User: The target is UDP-glucose 4-epimerase from Planctomycetota.

Target sequence: MRDVVLVTGGAGFVGTWVLRELLARGVSAVALDVAANPDRWRRVLGPRAADVPFVAASLLDHDALRRTCDEHRVTHFVHLAAVLTPACQADPCAGAAVNVLGGVTLFEEARRVNARGLSYASSLAVFGPQPDDPPPFLYGAFKKALEQVAEQYWRHFGVRSLGVRPHVVYGPERDGGLTAGPSLAARAAARGEPFAVGYTGTAGYDYVEDVARAFVRAALETPPGAAVVDLLSEPATTEELLALVRAEVPGAALSAAGPVLPVNRPPHPSPIEAVFADWQATPLAEGVRRTVAFYRARGVGPPD

Starting minibinder sequence: SDEEIDELLEQFLEQYRPMLKQYIRYNHGDEDVEEKLEEFLEEHYSPLKQAMRYIVGRGRDPQRLLLYFID

Here is the predicted structure of the unmutated complex.
């Protein structure tokens, strides 16, 4: 029986790169998301986009999820589908339905098919600003609930999982949230356009190919248990990151101004290296170089 | 009070309006940014106000409301 990985959220930023990683490994993948993104898939997957079945469905449609698992003989899960903080705060019941009930539904399917592995996206949003503080918003509370659901599915039903908490994910195709600024600056530089990032200060940056590799490896090599790991890559200031973009595109019209973002950090790190001792992150300079190269290769670079 | 929270939220929205426009551009594209921002704020004013009340009720800096928009 061949490995078949169901990727929920497969039309999203990280999800598309997860699919690319699976294809590069020769692992069959099926994507499930509420809507396709054919343009993103073409840009990231190229002609291999045709090799990935896409299922347009909500996690709330349990019958669609079940049919997908049966028709494709799904053996592993990468669970990325979620709604983010603004949607959860504006409509808590809809947010809980997707993020909590949808998560439980995904774990029930993993149980039903005797999944050999499962990774899921948690978040630094589970942490408050002080040790032992609760999550500041419902999104983080729902992700914390998902971590607890995962623990109970292991304890009572033997469903193994590995949760992954990325920091600021950067790279080609990142287009949402305030921390998208540096990725969009790299895109603008490659296109010969000015860009201003609206925040300063230090953040931890995870390159999207590393994030994809983490989710794929966590699914394909899921250890017994329901551990959750932090993916805390290279810290940098916004200006340091922009300097790396300028190293790739001399003369790029980039700036950073504005507040230091109040991002949370785990009070007690649980690094991915504790589970995967040979884990290596892409250095920030190399991740930035690849991001600029991606955009130059796929269209309009600087006119010089 | 409720009026004080409204004042803090309005100050936040004015102070960070350029960042909120960037958020709209990143999530919803470059066209009609002012209109899209006002639509977003109409939908999100109540939850933003509740979040502001929570933050200041915990003795925290109103700037922490930026966490609403991080991802």

Model: Nothing here is measured in a lab: both the structures and the effect of each change are computed predictions.

User: What do Y26N and R60Y do to the binder?

Model: Y26, in helix 1, rests on target L178, G181, L184 and F195, while the loop residue R60 touches target P129 and forms a salt bridge with D133. The pair is a large predicted gain and becomes the baseline. N26 hydrogen-bonds to the backbone of target G177 and still touches L184. Y60 keeps P129 and hydrogen-bonds to D133. A small amide may suit the exposed backbone, and a ring the proline, but their contributions cannot be separated.

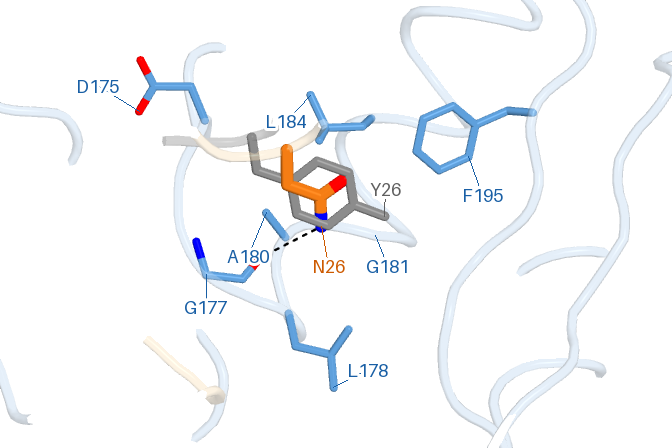
Y26N near target G177, L178 and L184, with the old side chain gray, the new one orange and target residues blue. Each close-up shows one of several predicted models, with close polar atoms joined by dashes; the text follows the consensus of the predictions, so the two can differ.

User: What about Q22R with I70Y?

Model: Q22 lies against target G198. I70, in helix 3, touches target T179 and makes backbone hydrogen bonds with it and L178. This candidate is computed to be strongly unfavorable, so the baseline stays. R22 moves to target F195, while Y70 reaches L178, L261 and P262 but loses those backbone bonds. The bulky ring may displace the binder's tail.

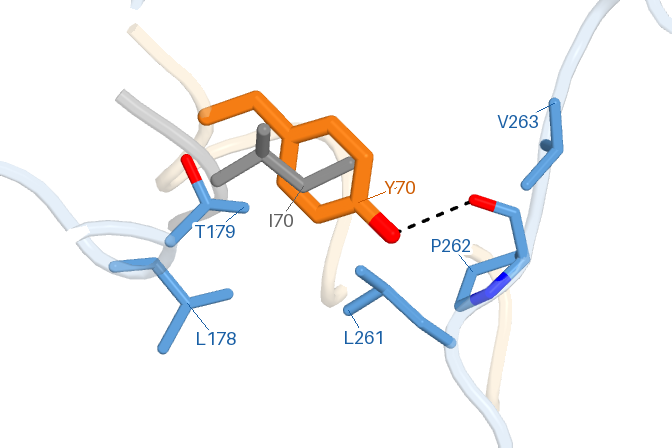
I70Y beside target L178, T179, L261 and P262.

User: And M19L, Q63I, L67Q and D71N together?

Model: M19 contacts target L178 and P259, Q63 grazes V260 and P262, L67 sits on P262, and the terminal D71 pairs its backbone with G177. The result is a predicted gain, and all four carry forward. L19 adds target G198, Q67 adds F137, and I63 remains peripheral. N71 switches to backbone bonds with target T85 and leans on Y139. Removing a charge may let the tail settle there, though no change is tested alone.

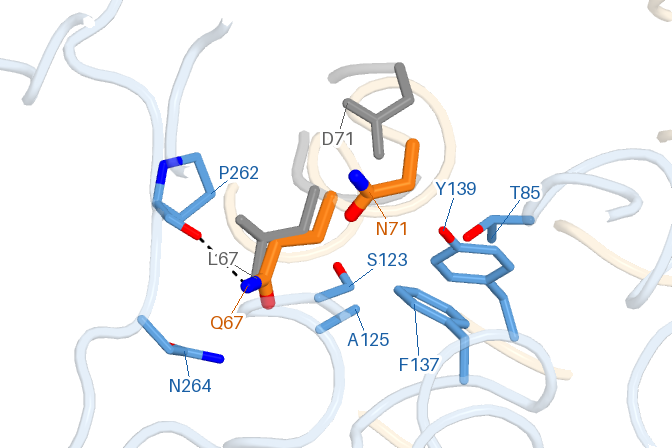
D71N and L67Q among target T85, Y139, F137 and P262.

User: How do N26L and I63P fare?

Model: N26 bonds to the target's G177 backbone and touches G176, A180 and L184, while I63 skims P259, V260 and P262. These changes are computed to be unfavorable and are dropped. L26 contacts target D175, A180 and L184, but its side chain cannot hydrogen-bond. P63 only brushes P262. Either the missing bond or proline's constraint on helix 3 could be responsible.

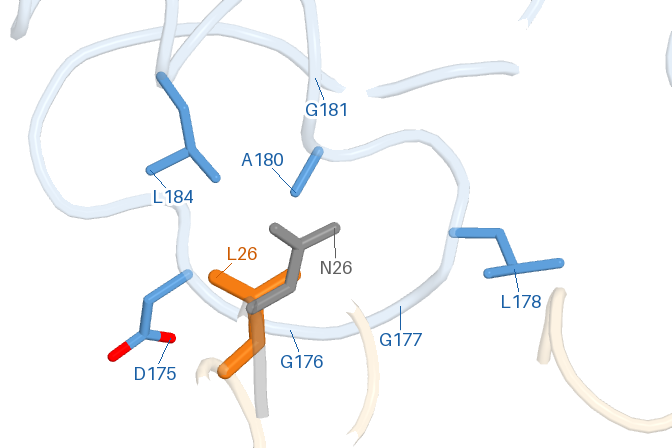
N26L near target D175, G177, A180 and L184.

User: Suppose we make Y54R, Y60F, L66I and I70F?

Model: Y54, in helix 2, grazes target P134 and P136, and Y60 engages P129 and D133. L66 lies on target P259 and P262, and I70 on L178. The predicted loss is large, and the baseline holds. No reliable pose emerges, so the cause is unclear, although F60 lacks the hydroxyl that could bond to D133.

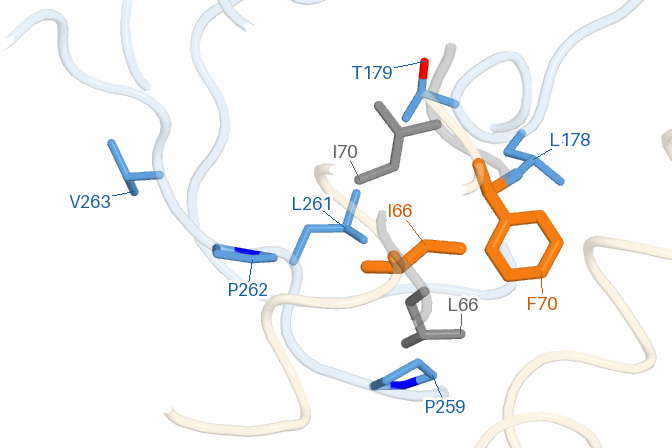
L66I and I70F with target L178, P259 and P262.

User: What happens with L19M and F69I?

Model: L19 touches target L178, G198 and P259, and F69 meets L178 through both packing and a backbone bond. The pair is computed to be highly unfavorable and is set aside. The binder cannot be placed with confidence. Since the starting design accommodates M19, losing the ring at 69 is the likelier cause.

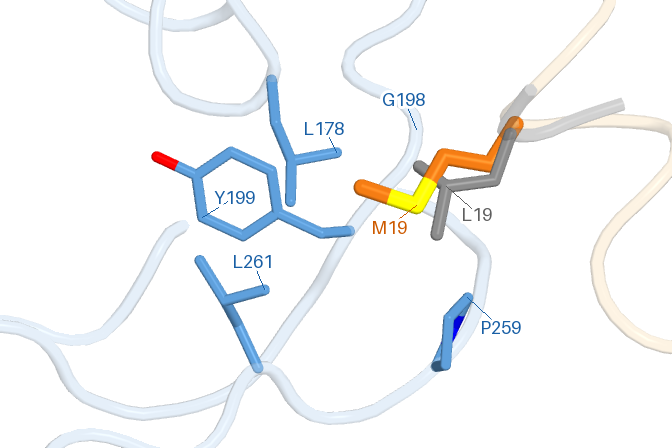
L19M beside target L178, G198 and P259.

User: How about Y16Q, Y23R, Y54K and L66K?

Model: Y16 covers target P259, Y23 covers G177 and L178, Y54 skims P134 and P136, and L66 contacts P259 and P262. This is a large predicted loss, leaving the baseline in place. The pose becomes uncertain. Polar and charged side chains probably make poor partners for these largely nonpolar surfaces.

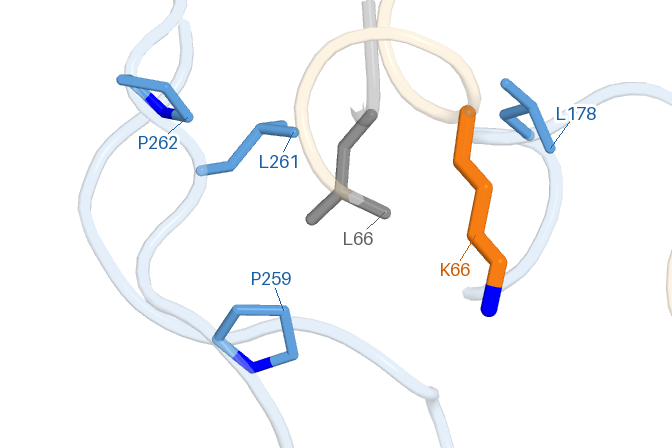
L66K near target L178, P259, L261 and P262.

User: What do Y23L, Y54W, Q67Y and N71I give?

Model: Y23 rests on target G177 and L178, and Y54 is just within reach of P134 and P136. Q67 touches target F137 and P262, while N71 bonds to T85 and contacts Y139. The set is computed to be strongly unfavorable and is not kept. L23 retains its partners, W54 settles on target P136, and Y67 trades F137 for V263 and N264. I71 loses the T85 bonds and makes only faint contact, so a loosened tail may outweigh the added packing.

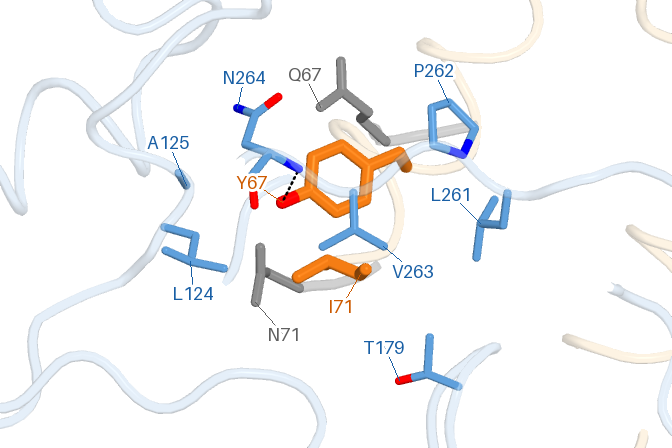
Q67Y and N71I among target T179, P262, V263 and N264.

User: And F69L with N71S?

Model: F69 packs and pairs its backbone with target L178, and N71 engages T85 and Y139. A large loss is predicted, so neither stays. There is no dependable pose to inspect, but both side chains shrink, which may leave the tail too little surface to hold it in place.

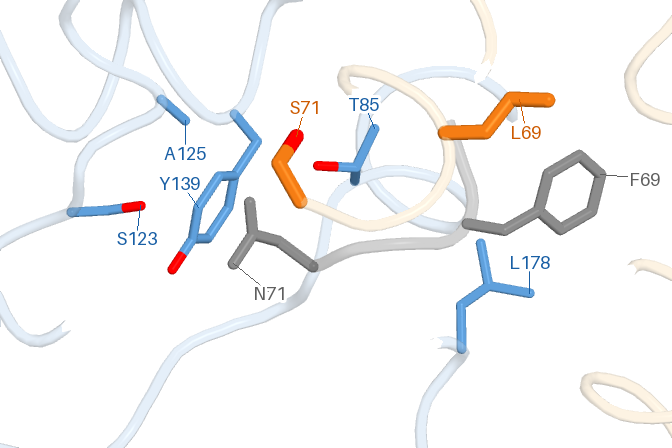
N71S and F69L near target T85, Y139 and L178.

User: What follows from F40W and Q67E?

Model: F40, in helix 2, touches target P86, and Q67 lies against F137 and P262. The candidate is computed to be about neutral, and the baseline is retained. W40 and E67 keep those partners, and E67 adds a hydrogen bond to target N264, while binder N26 loses target A180. Both positions seem to tolerate a similar side chain.

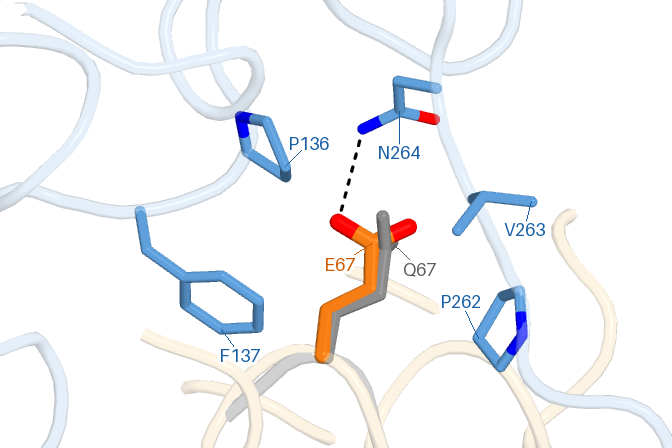
Q67E beside target F137, P262 and N264.

User: What if we combine N26D, F40H, E43Y and Y68K?

Model: N26 bonds to the target's G177 backbone, F40 contacts P86, and E43 has no stable partner. Y68 spreads across target T85, P86, Q89 and F137. The combination is a large predicted loss and is discarded. With no trustworthy pose, the reasons are tentative: aspartate's side chain cannot donate a backbone hydrogen bond, and lysine lacks tyrosine's broad packing face.

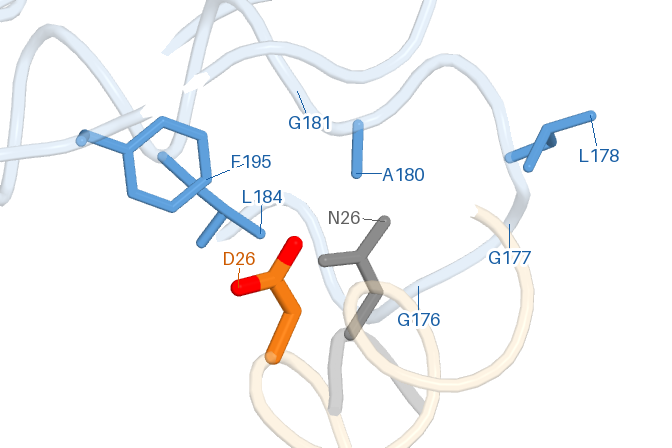
N26D overlaid on the baseline pose, near target G176, G177 and L184.

User: How do N27G, L65F, L66V and F69Y turn out?

Model: N27 bonds to the backbone of target G177, L65 grazes F137, L66 sits on P259 and P262, and F69 engages L178. They are computed to be very unfavorable, and the baseline stands. The binder's placement is unresolved. Glycine and valine could weaken their helices, and Y69 might bury a hydroxyl, but none can be singled out.

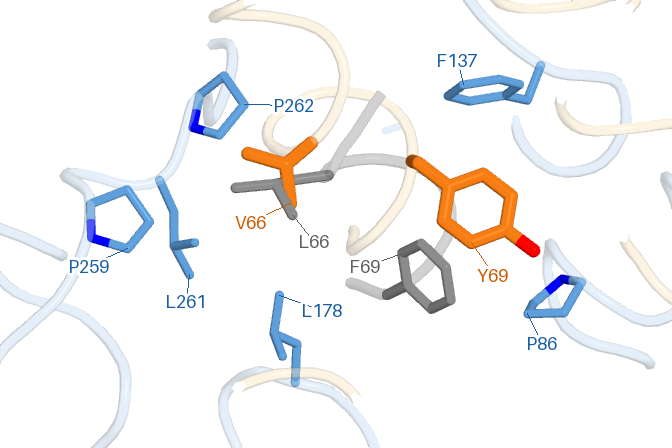
F69Y and L66V overlaid on the baseline pose, near target L178, P259 and P262.

User: What about Q11E, D32N, R58N and Y68F?

Model: Q11 and D32 make no lasting target contact. R58 forms a salt bridge with target D133, and Y68 lies on T85, P86, Q89 and F137. The prediction is a loss, so these are left out. E11 and N32 stay off the interface, and F68 keeps the same partners. N58 loses the salt bridge and binder N71 loses its bonds to target T85, either of which could explain the decline.

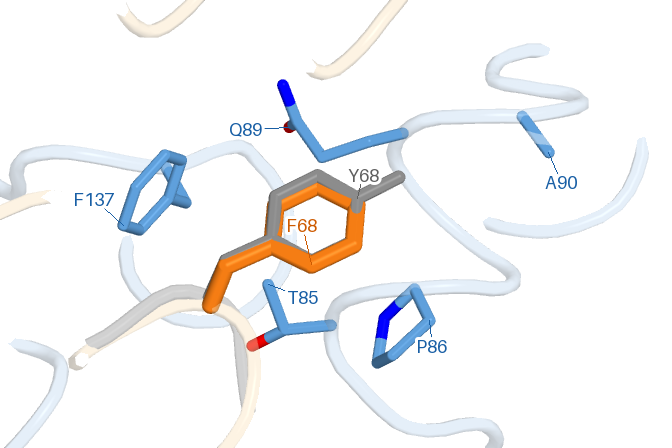
Y68F against target T85, P86, Q89 and F137.

User: And D30Y with L66F?

Model: D30, in a loop, has no steady partner, while L66 touches target P259 and P262. The pair is computed to be unfavorable and is not adopted. Y30 hydrogen-bonds to target R187, and F66 contacts L178, P259 and L261. However, binder N71 lets go of target T85, suggesting that the extra bulk may shift the tail.

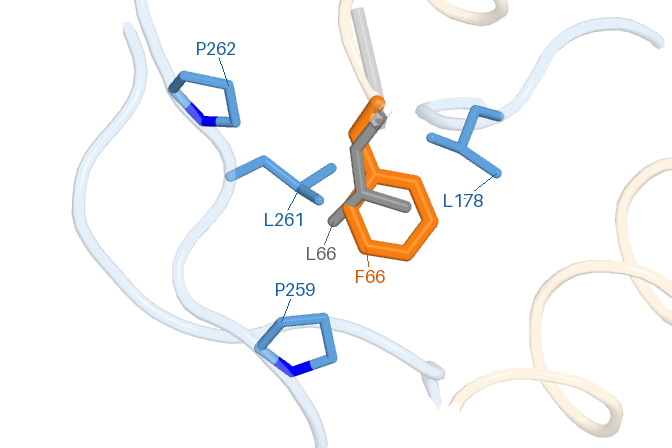
L66F among target L178, P259, L261 and P262.

User: What comes of N26Q, R58H, Y60W and Y68W?

Model: N26 bonds to target G177 and touches G176, A180 and L184. R58 and Y60 both engage target D133, Y60 also meets P129, and Y68 covers T85, P86, Q89 and F137. A loss is predicted, and the baseline remains. Q26 keeps the G177 bond with less packing, H58 trades its salt bridge for target P134, and W60 spreads onto P134 and P136. W68 loses target T85, while binder F40 and H44 leave P86, so the larger rings may pry helix 2 away.

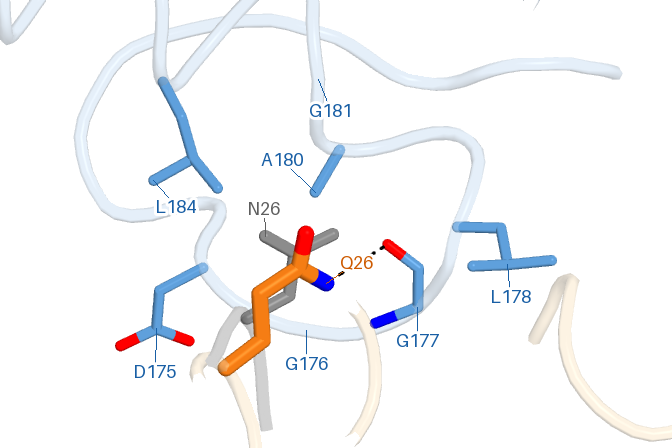
N26Q near target G176, G177, A180 and L184.

User: How about R64Y and F69W?

Model: R64 touches target P129 and P262 and hydrogen-bonds to N264, while F69 packs and pairs its backbone with L178. This candidate is computed to be favorable and becomes the baseline. Y64 keeps both prolines without the N264 bond, and W69 preserves the L178 contacts. Binder I63 and L65 sit more closely on target P262 and F137. Broad rings may fit these nonpolar surfaces better, though the credit cannot be divided.

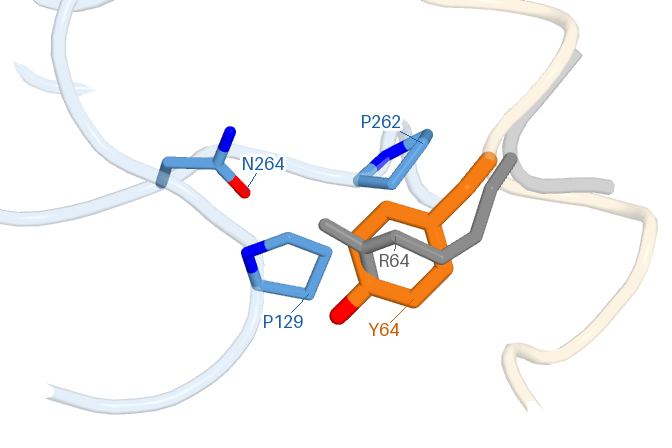
R64Y with target P129, P262 and N264.

User: What do H44L, Y54L, L65E and Y68P do?

Model: H44 contacts target P86, Y54 contacts P136, L65 contacts F137, and Y68 spans P86, Q89 and F137. The predicted loss is large, and none is kept. No convincing pose is found. Proline may disrupt helix 3, and glutamate would put a charge against the target's F137 ring.

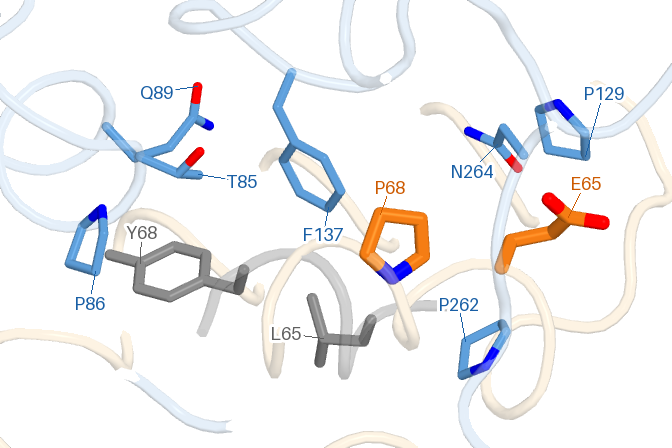
Y68P and L65E overlaid on the baseline pose, near target P86, Q89 and F137.

User: Which design is best overall, and what does this target want?

Model: The best is the baseline carrying M19L, Y26N, R60Y, Q63I, R64Y, L67Q, F69W and D71N, a large predicted gain over the start with a confidently modelled interface.

Final sequence: SDEEIDELLEQFLEQYRPLLKQYIRNNHGDEDVEEKLEEFLEEHYSPLKQAMRYIVGRGYDPIYLLQYWIN

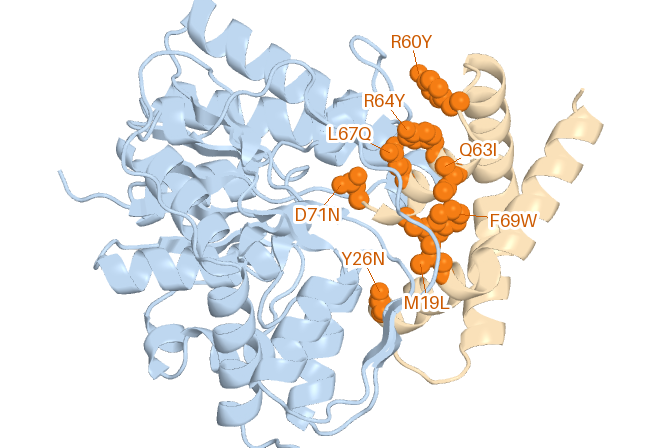
The final complex, with the target pale blue, the binder pale orange and side chains that differ from the start as orange spheres.

The predictions favor nonpolar or aromatic side chains at binder positions 16, 19, 23, 66 and 70, covering target L178 and the P259 to P262 loop. They favor tryptophan at 69 against target L178, and tyrosines at 60, 64 and 68 against P129, P262, P86 and F137. The preferred polar anchors are binder N26 and N27 at the target's G177 backbone, R58 and Y60 at D133, and N71 at T85. Position 67 appears to accept glutamine or glutamate, and position 40 phenylalanine or tryptophan.

They disfavor candidates that put charges on the nonpolar patches, proline in helix 3, aliphatic residues at 69 or larger rings at 66 and 70, as well as those that replace N26, R58 or N71. Because every candidate combines changes, each single-position preference is an inference.